The target is an AhpC/TSA family protein from Pseudomonadota: MTRFLRYIVSAALLGAATLAAARGNELAVGQAAPRLTMTTLDGAHFDTRELKGKVVFLTFWATWCGPCRAELPALSRYASAHASQGVVVLALSLDSPADLQQVREIARDLSFPVGMLGDEHVPGYGRIWHLPVSFVIDRQGRLVVDGWKDKDPVWNATRLEREVTPLL

The starting binder is a nanobody (VHH), numbered sequentially along its chain: QLQLVESGGGLVQAGGSLRLSCTASGSPSTMGWFRQGPGKEREFVAYIFIIPGKTYYADSVKGRFTISRDNAKNTLYLQMNSLKSEDTAVYYCAAHSVTLTGYEDVWGKGTRVTVSS

Predicted starting complex, target first:
Amino acid sequence: MTRFLRYIVSAALLGAATLAAARGNELAVGQAAPRLTMTTLDGAHFDTRELKGKVVFLTFWATWCGPCRAELPALSRYASAHASQGVVVLALSLDSPADLQQVREIARDLSFPVGMLGDEHVPGYGRIWHLPVSFVIDRQGRLVVDGWKDKDPVWNATRLEREVTPLL
Amino acid sequence: QLQLVESGGGLVQAGGSLRLSCTASGSPSTMGWFRQGPGKEREFVAYIFIIPGKTYYADSVKGRFTISRDNAKNTLYLQMNSLKSEDTAVYYCAAHSVTLTGYEDVWGKGTRVTVSS
């Protein structure tokens, strides 16, 4: 029994590591989140290492992603309402440069920084192969929500108050 | 429950072509191909967002491989042209599925491709 149990556990751990490597990420909840930099549509620069002391909501989206677009207004209202409590939302679009104008039109009414991803492989976070996907980083720079393991990737006002506000 | 069945692997000479198939039993939002070569970690090959049909490729396969989908058959294809020995790998179909409890990733069992020089 112990030999079978050790084999099953070993196979499961090997499989999990293989999937993480295939996505190209090294994320672990409770550990330091990988550094991410972003240049906004208007040229401002963000670096998550400089955002320690803030709760960072990192989200990947695209103009053609219906579920992504459905959650953006709630994220915008949340970011606005909680800005003085130290929440920062950073949004990166998978859109190609050809779609930049549509990205700008959607971003116009958002209360948080928006940038273009440029490359669907994000060092430390992995290859963005489905959307939406979001990550939450606490004030100490630790990953709290790993979007790749998130069973409910939709972020509405209720979920934001339940899962992000306690970190503020 | 989403299930994935790959087929079409085999032995092929360098410079040759092969088409892989992956039939899904459900309605995924994203499907793709990953591969694991001998002594290597599993790596990304290509994927497609089924709506609106946007495709993405690893740099190592751009211009040689084409990902496509037949919606009527619920089948994903990988057309592999100009094959090289470094393309030798087990190819895995993968999909992102929506469930009653959220999203999950599903993987096929894989199909072996061997490229002889």

All structures and effects described here are computed predictions about the binding interface, not measurements.

The first round makes the substitutions S97→K + G102→S in the binder. S97 has no lasting contact with the target, and G102 only grazes target K151. Should the binder carry this pair, its predicted affinity will rise, and the variant becomes the parent sequence. Neither new side chain settles against the target, but binder K54 gains a hydrogen bond to the backbone of target L94, and binder H96 now rests on target W129. The benefit may be indirect, through the shape of the loop, and cannot be assigned to either substitution.

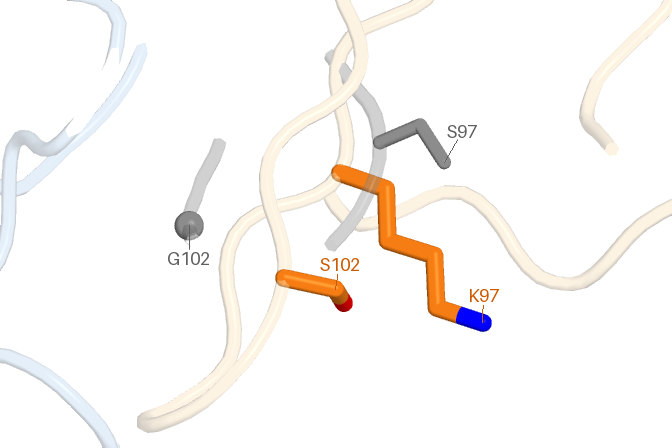
S97→K + G102→S, with the old binder laid onto the new pose, old side chains gray and new ones orange; target residues, blue in other close-ups, are too distant to appear. The close-ups each come from a single predicted structure, whose polar contacts are dashed; the text counts only contacts that most of the models share.

T99→Y enlarges a binder residue that brushes target P67 and V154. Following this substitution, the modelled complex shows greatly impaired binding. The tyrosine finds no stable partner and the binder shifts. Its F34 leaves target W129, while its K54 trades the bond to target L94 for contact with target W64. The ring may be hard to accommodate in the original pose.

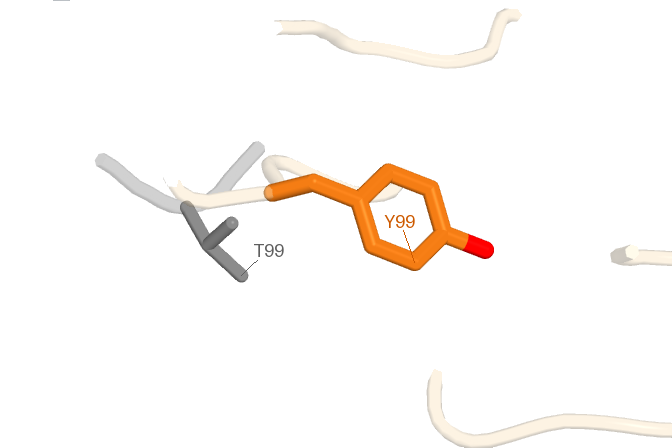
T99→Y, with the old binder laid onto the new pose and no target residue near enough to draw.

I51→H alters a binder position at the fringe of target W64. In sum, the prediction is a setback. Histidine touches W64 just as lightly, while binder V98 and Y103 lose their packing against target P67 and P153, respectively. The local contacts do not explain these more distant losses.

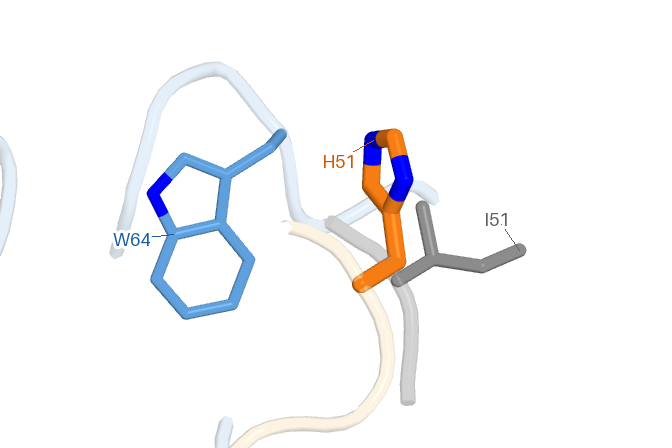
I51→H beside target W64.

In L100→T + Y103→P, the binder gives up a leucine lying against target A70 and a tyrosine lying against target K151 and P153. Given this pair, it is expected to bind worse. Proline keeps the tyrosine's partners, but threonine leaves A70 and only skims P153. The pose moves, separating binder V98 from target P67 and taking binder K54 from target L94 to W64. Lost hydrophobic surface or a stiffened backbone could be responsible.

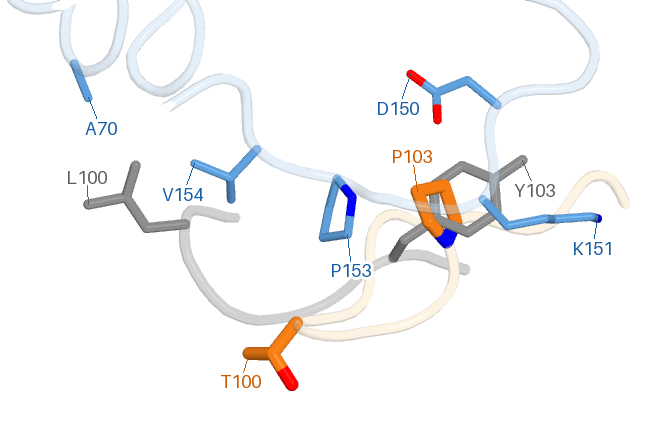
L100→T + Y103→P among target A70, K151, P153 and V154.

The next round tries F49→Y + K54→L. Binder F49 nestles among target W64, L94, W129, H130 and L131, and binder K54 donates a hydrogen bond to the L94 backbone. The variant is predicted to associate far less readily than the parent sequence. No reliable bound arrangement emerges, so its contacts are unknown. Leucine cannot make the lysine's bond, and tyrosine brings a hydroxyl into a largely nonpolar site; either might be costly.

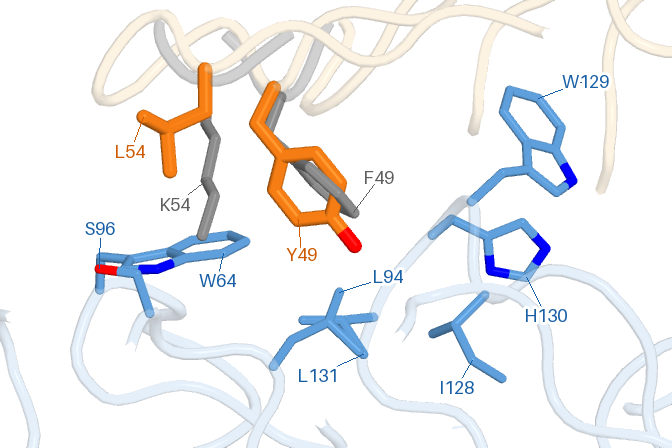
F49→Y + K54→L laid onto the parent pose, near target W64, L94, W129, H130 and L131.

T99→M + D105→R replaces two lightly engaged binder residues, T99 near target P67 and V154, and D105 at the edge of target W129. If these are engineered in, the target is expected to find the binder a far looser partner. The complex cannot be modelled with confidence. Arginine might be repelled by nearby target R23, and methionine may disturb position 99 as tyrosine appears to.

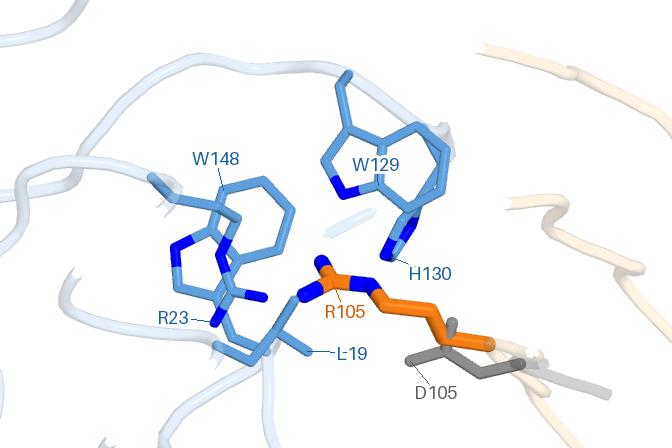
D105→R laid onto the parent pose, near target L19, R23, W129 and H130.

D105→E lengthens the same binder aspartate, which scarcely reaches target W129, by one methylene group. Should the binder carry it, its computed affinity will rise, so E105 joins the parent sequence. The glutamate forms a salt bridge with R23 in a target helix, although the hydrogen bond between binder H96 and target H130 disappears. Since the charge is unchanged, the gain probably comes from reach: the longer side chain can bring its carboxylate to the arginine.

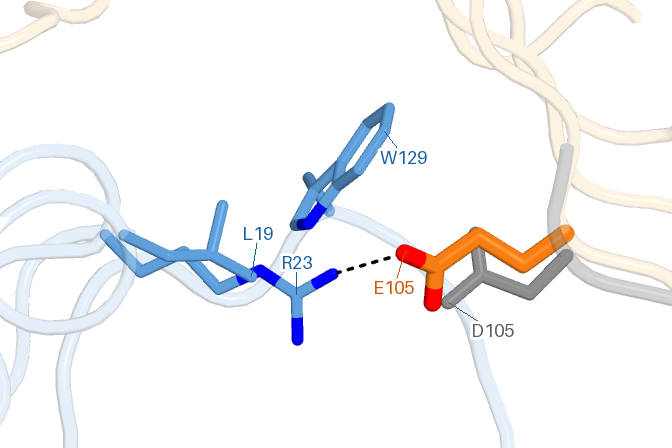
D105→E with target L19, R23 and W129.

F49→L + A94→D changes two binder residues that both press on target W129, with F49 also meeting target W64, L94, H130 and L131. Following these substitutions, predicted binding is severely impaired, and no trustworthy pose is found. Leucine offers less surface than a phenyl ring, and aspartate would probably bury a charge beside the tryptophan. Their separate costs are unknown.

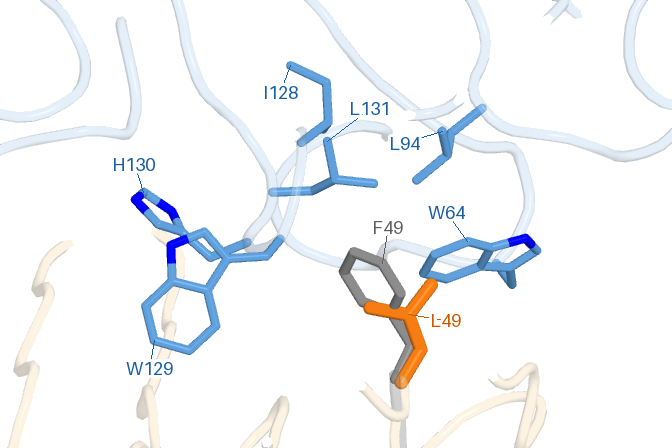
F49→L laid onto the parent pose, among target W64, L94, W129, H130 and L131.

T30→A + V98→F comes next. Binder T30 lies against target W129 and hydrogen-bonds to its backbone, while binder V98 lightly borders target P67, H130, L131, P132, P153 and V154. The computed verdict is a major setback, with the binder's placement left uncertain. Alanine lacks the threonine's hydroxyl, and phenylalanine may be too large for a space enclosed on so many sides.

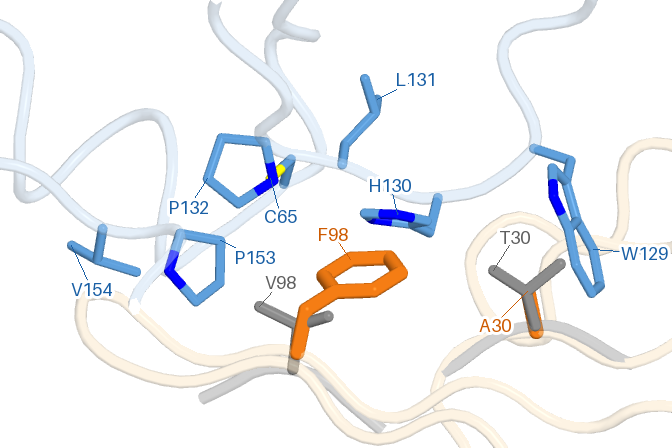
T30→A + V98→F laid onto the parent pose, near target W129, H130, P132 and P153.

Y47→A + P52→M removes a binder tyrosine that covers target I128 and W129 and bonds to the I128 backbone, together with a binder proline resting on target W64. Given these substitutions, the binder is predicted to bind much worse. It adopts no dependable pose. Alanine can supply neither the ring nor the hydrogen bond, a plausible cause, though losing the rigid proline may also matter.

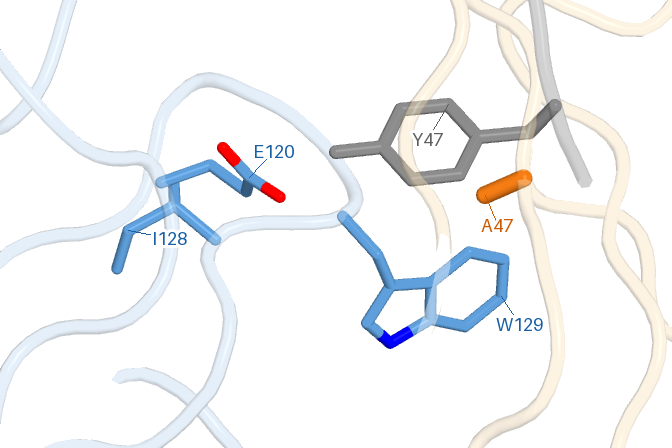
Y47→A with target E120, I128 and W129.

F49→Y + V98→N revisits the binder phenylalanine between target W64 and W129, and the binder valine loosely adjoining target P67, P132 and their neighbours. This variant is modelled as associating far less readily than the parent sequence. Tyrosine keeps the ring's contacts and adds hydrogen bonds to the backbone of target I128 and H130, and binder H96 regains its bond to H130. However, binder F34 loses its packing on target W129, as does binder Y47 on I128. The new bonds may not repay that loss, or the polar asparagine, still only loosely engaged, may suit the target's prolines poorly.

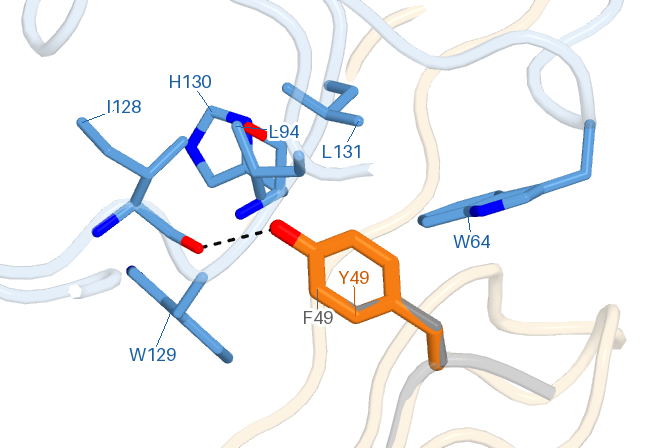
F49→Y among target W64, L94, I128, W129, H130 and L131.

In Y47→A + Y56→W, two binder tyrosines change: Y47, held against target I128 and W129, and Y56, which leans on target E120. With both engineered in, the binder is expected to be a much looser partner. Tryptophan keeps E120 and spreads onto target R127 and W129, but alanine hardly reaches W129. Despite some gains elsewhere, binder T30 and K54 lose their bonds to the target backbone, and binder E105 loses its salt bridge. A larger ring at 56 apparently cannot stand in for Y47, and may itself be disruptive.

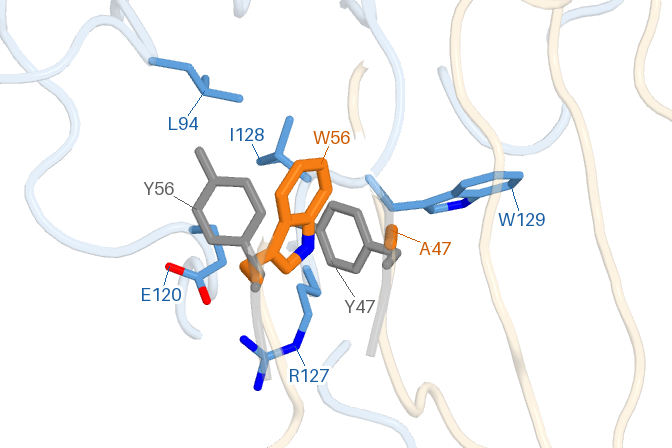
Y47→A + Y56→W with target E120, R127, I128 and W129.

V98→A + T99→E alters adjacent binder residues, both in glancing contact with target P67 and V154. Should the binder carry them, its predicted affinity will fall sharply. The new contacts are also light, and binder H96 recovers its hydrogen bond to target H130, so the contacts hardly account for so large a loss. Less nonpolar surface and an unpaired charge near the target's prolines are possible causes.

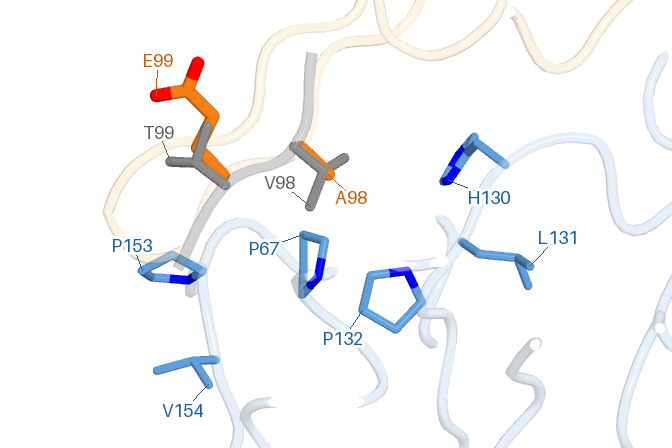
V98→A + T99→E near target P67, L131, P132, P153 and V154.

P52→A acts alone on the binder proline that sits against target W64. Following it, the complex shows impaired binding in the prediction. Alanine still meets W64, and no other contact changes. Proline may fit the indole ring more fully or hold its own loop in a useful shape.

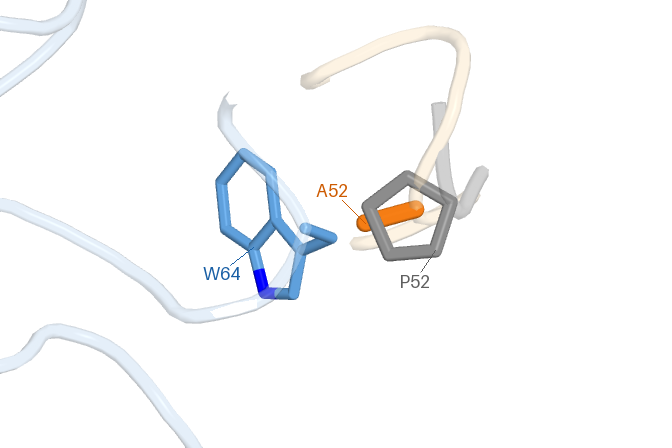
P52→A beside target W64.

T30→R + Y56→F replaces the binder threonine bonded to the backbone of target W129 and takes the hydroxyl from the binder tyrosine on target E120. The predicted result is a large setback, with no convincing bound structure. Arginine could crowd the site where the short threonine fits, although a contribution from position 56 cannot be excluded.

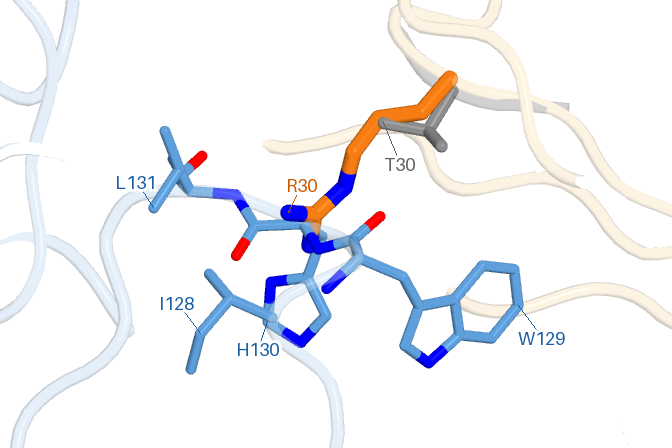
T30→R laid onto the parent pose, near target I128, W129, H130 and L131.

H96→Y + V98→T changes the binder histidine lying on target W129 and H130, and the binder valine that skirts target P67 and P132. Given this pair, the binder will likely bind worse, according to the model. Tyrosine keeps both of the histidine's partners, and threonine settles against P67, so no lost packing explains the result. One possibility is that threonine's hydroxyl is unwelcome in these mostly nonpolar surroundings.

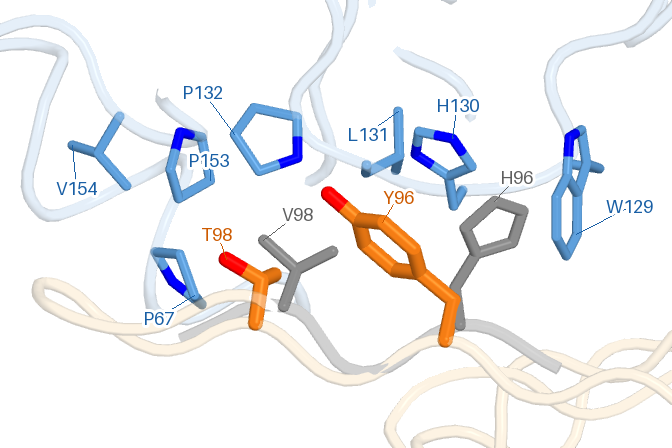
H96→Y + V98→T with target P67, W129, H130 and P132.

F49→I + L100→M exchanges the binder ring seated among target W64, L94, W129, H130 and L131, and the binder leucine on target P67 and A70. The variant is predicted to associate much less readily than the parent sequence, and its position on the target is unresolved. Both replacements are hydrophobic, which suggests that shape matters too: branched isoleucine may be a poor substitute for a flat ring, though methionine may share the blame.

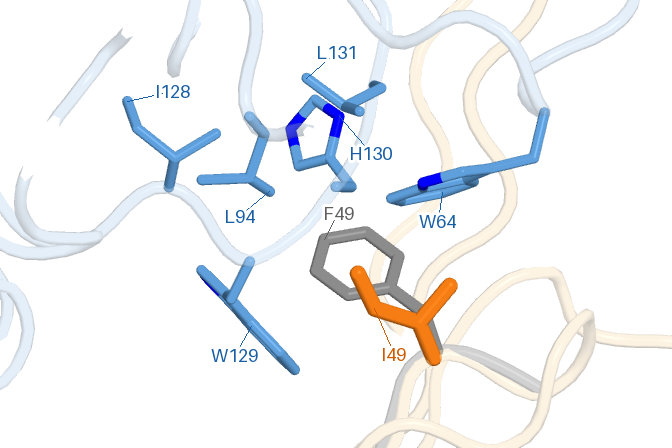
F49→I laid onto the parent pose, among target W64, L94, W129, H130 and L131.

H96→Y + Y103→A again replaces the binder histidine on target W129 and H130, now also trimming the binder tyrosine that spans target H130, K151 and P153. If these are engineered in, the target is predicted to find the binder a tighter partner, and both are kept. Y96 retains the histidine's partners. A103 stays on P153 and forms a backbone-to-backbone hydrogen bond with K151, while binder E105 gains packing on target W129. The smaller side chain may let the two main chains approach. Because Y96 appears in both a losing and a winning pair, its own contribution remains uncertain.

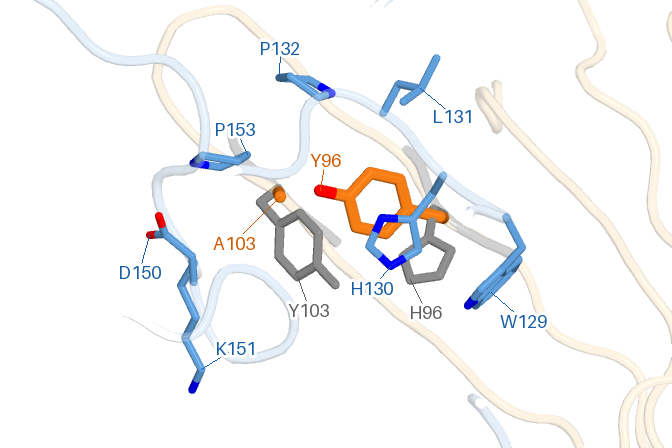
H96→Y + Y103→A with target W129, H130, K151 and P153.

The best design overall carries H96→Y + S97→K + G102→S + Y103→A + D105→E. Its interface is modelled with confidence, and it is predicted to bind far better than the starting nanobody.

Its sequence is: QLQLVESGGGLVQAGGSLRLSCTASGSPSTMGWFRQGPGKEREFVAYIFIIPGKTYYADSVKGRFTISRDNAKNTLYLQMNSLKSEDTAVYYCAAYKVTLTSAEEVWGKGTRVTVSS

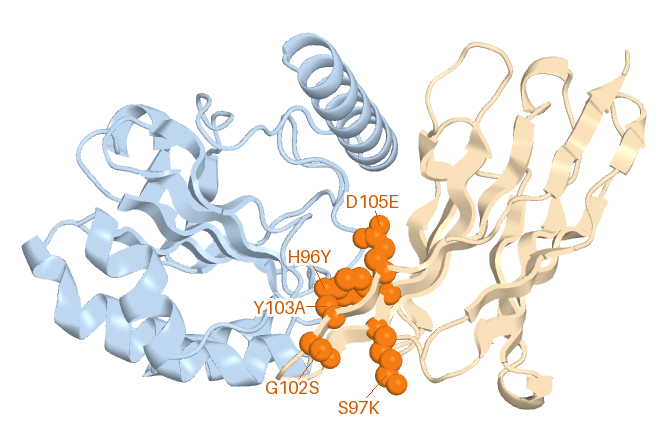
The whole final complex, with the target pale blue, the binder pale orange and the side chains that differ from the start as orange spheres.

The predictions favor a binder that surrounds target W129 and grips the loop bearing it. Binder T30, F34, Y47, F49, A94, Y96 and E105 all meet this tryptophan. The preferred arrangement has a short hydrogen-bonding side chain at 30, a tyrosine at 47 that reaches the target backbone, a small uncharged residue at 94 and an aromatic ring at 96. Phenylalanine at 49 links this patch to target W64, where proline serves better than alanine at binder position 52.

Around that core, the models favor glutamate at binder position 105, long enough to pair with target R23, and, alongside Y96, alanine at 103, with its backbone bonded to target K151. Binder K97 and S102 are favored as a pair, apparently indirectly. Binder V98 and T99 are best retained despite their modest contacts, since every variant altering either fares worse.

The predictions disfavor a bulky ring at binder position 99 and histidine at 51. They also argue against replacing F49, truncating Y47, or placing a charge at 30 or 94, although that evidence comes only from paired substitutions. Extra hydrogen bonds or a larger ring bring no predicted gain in variants that give up established contacts around target I128 and W129.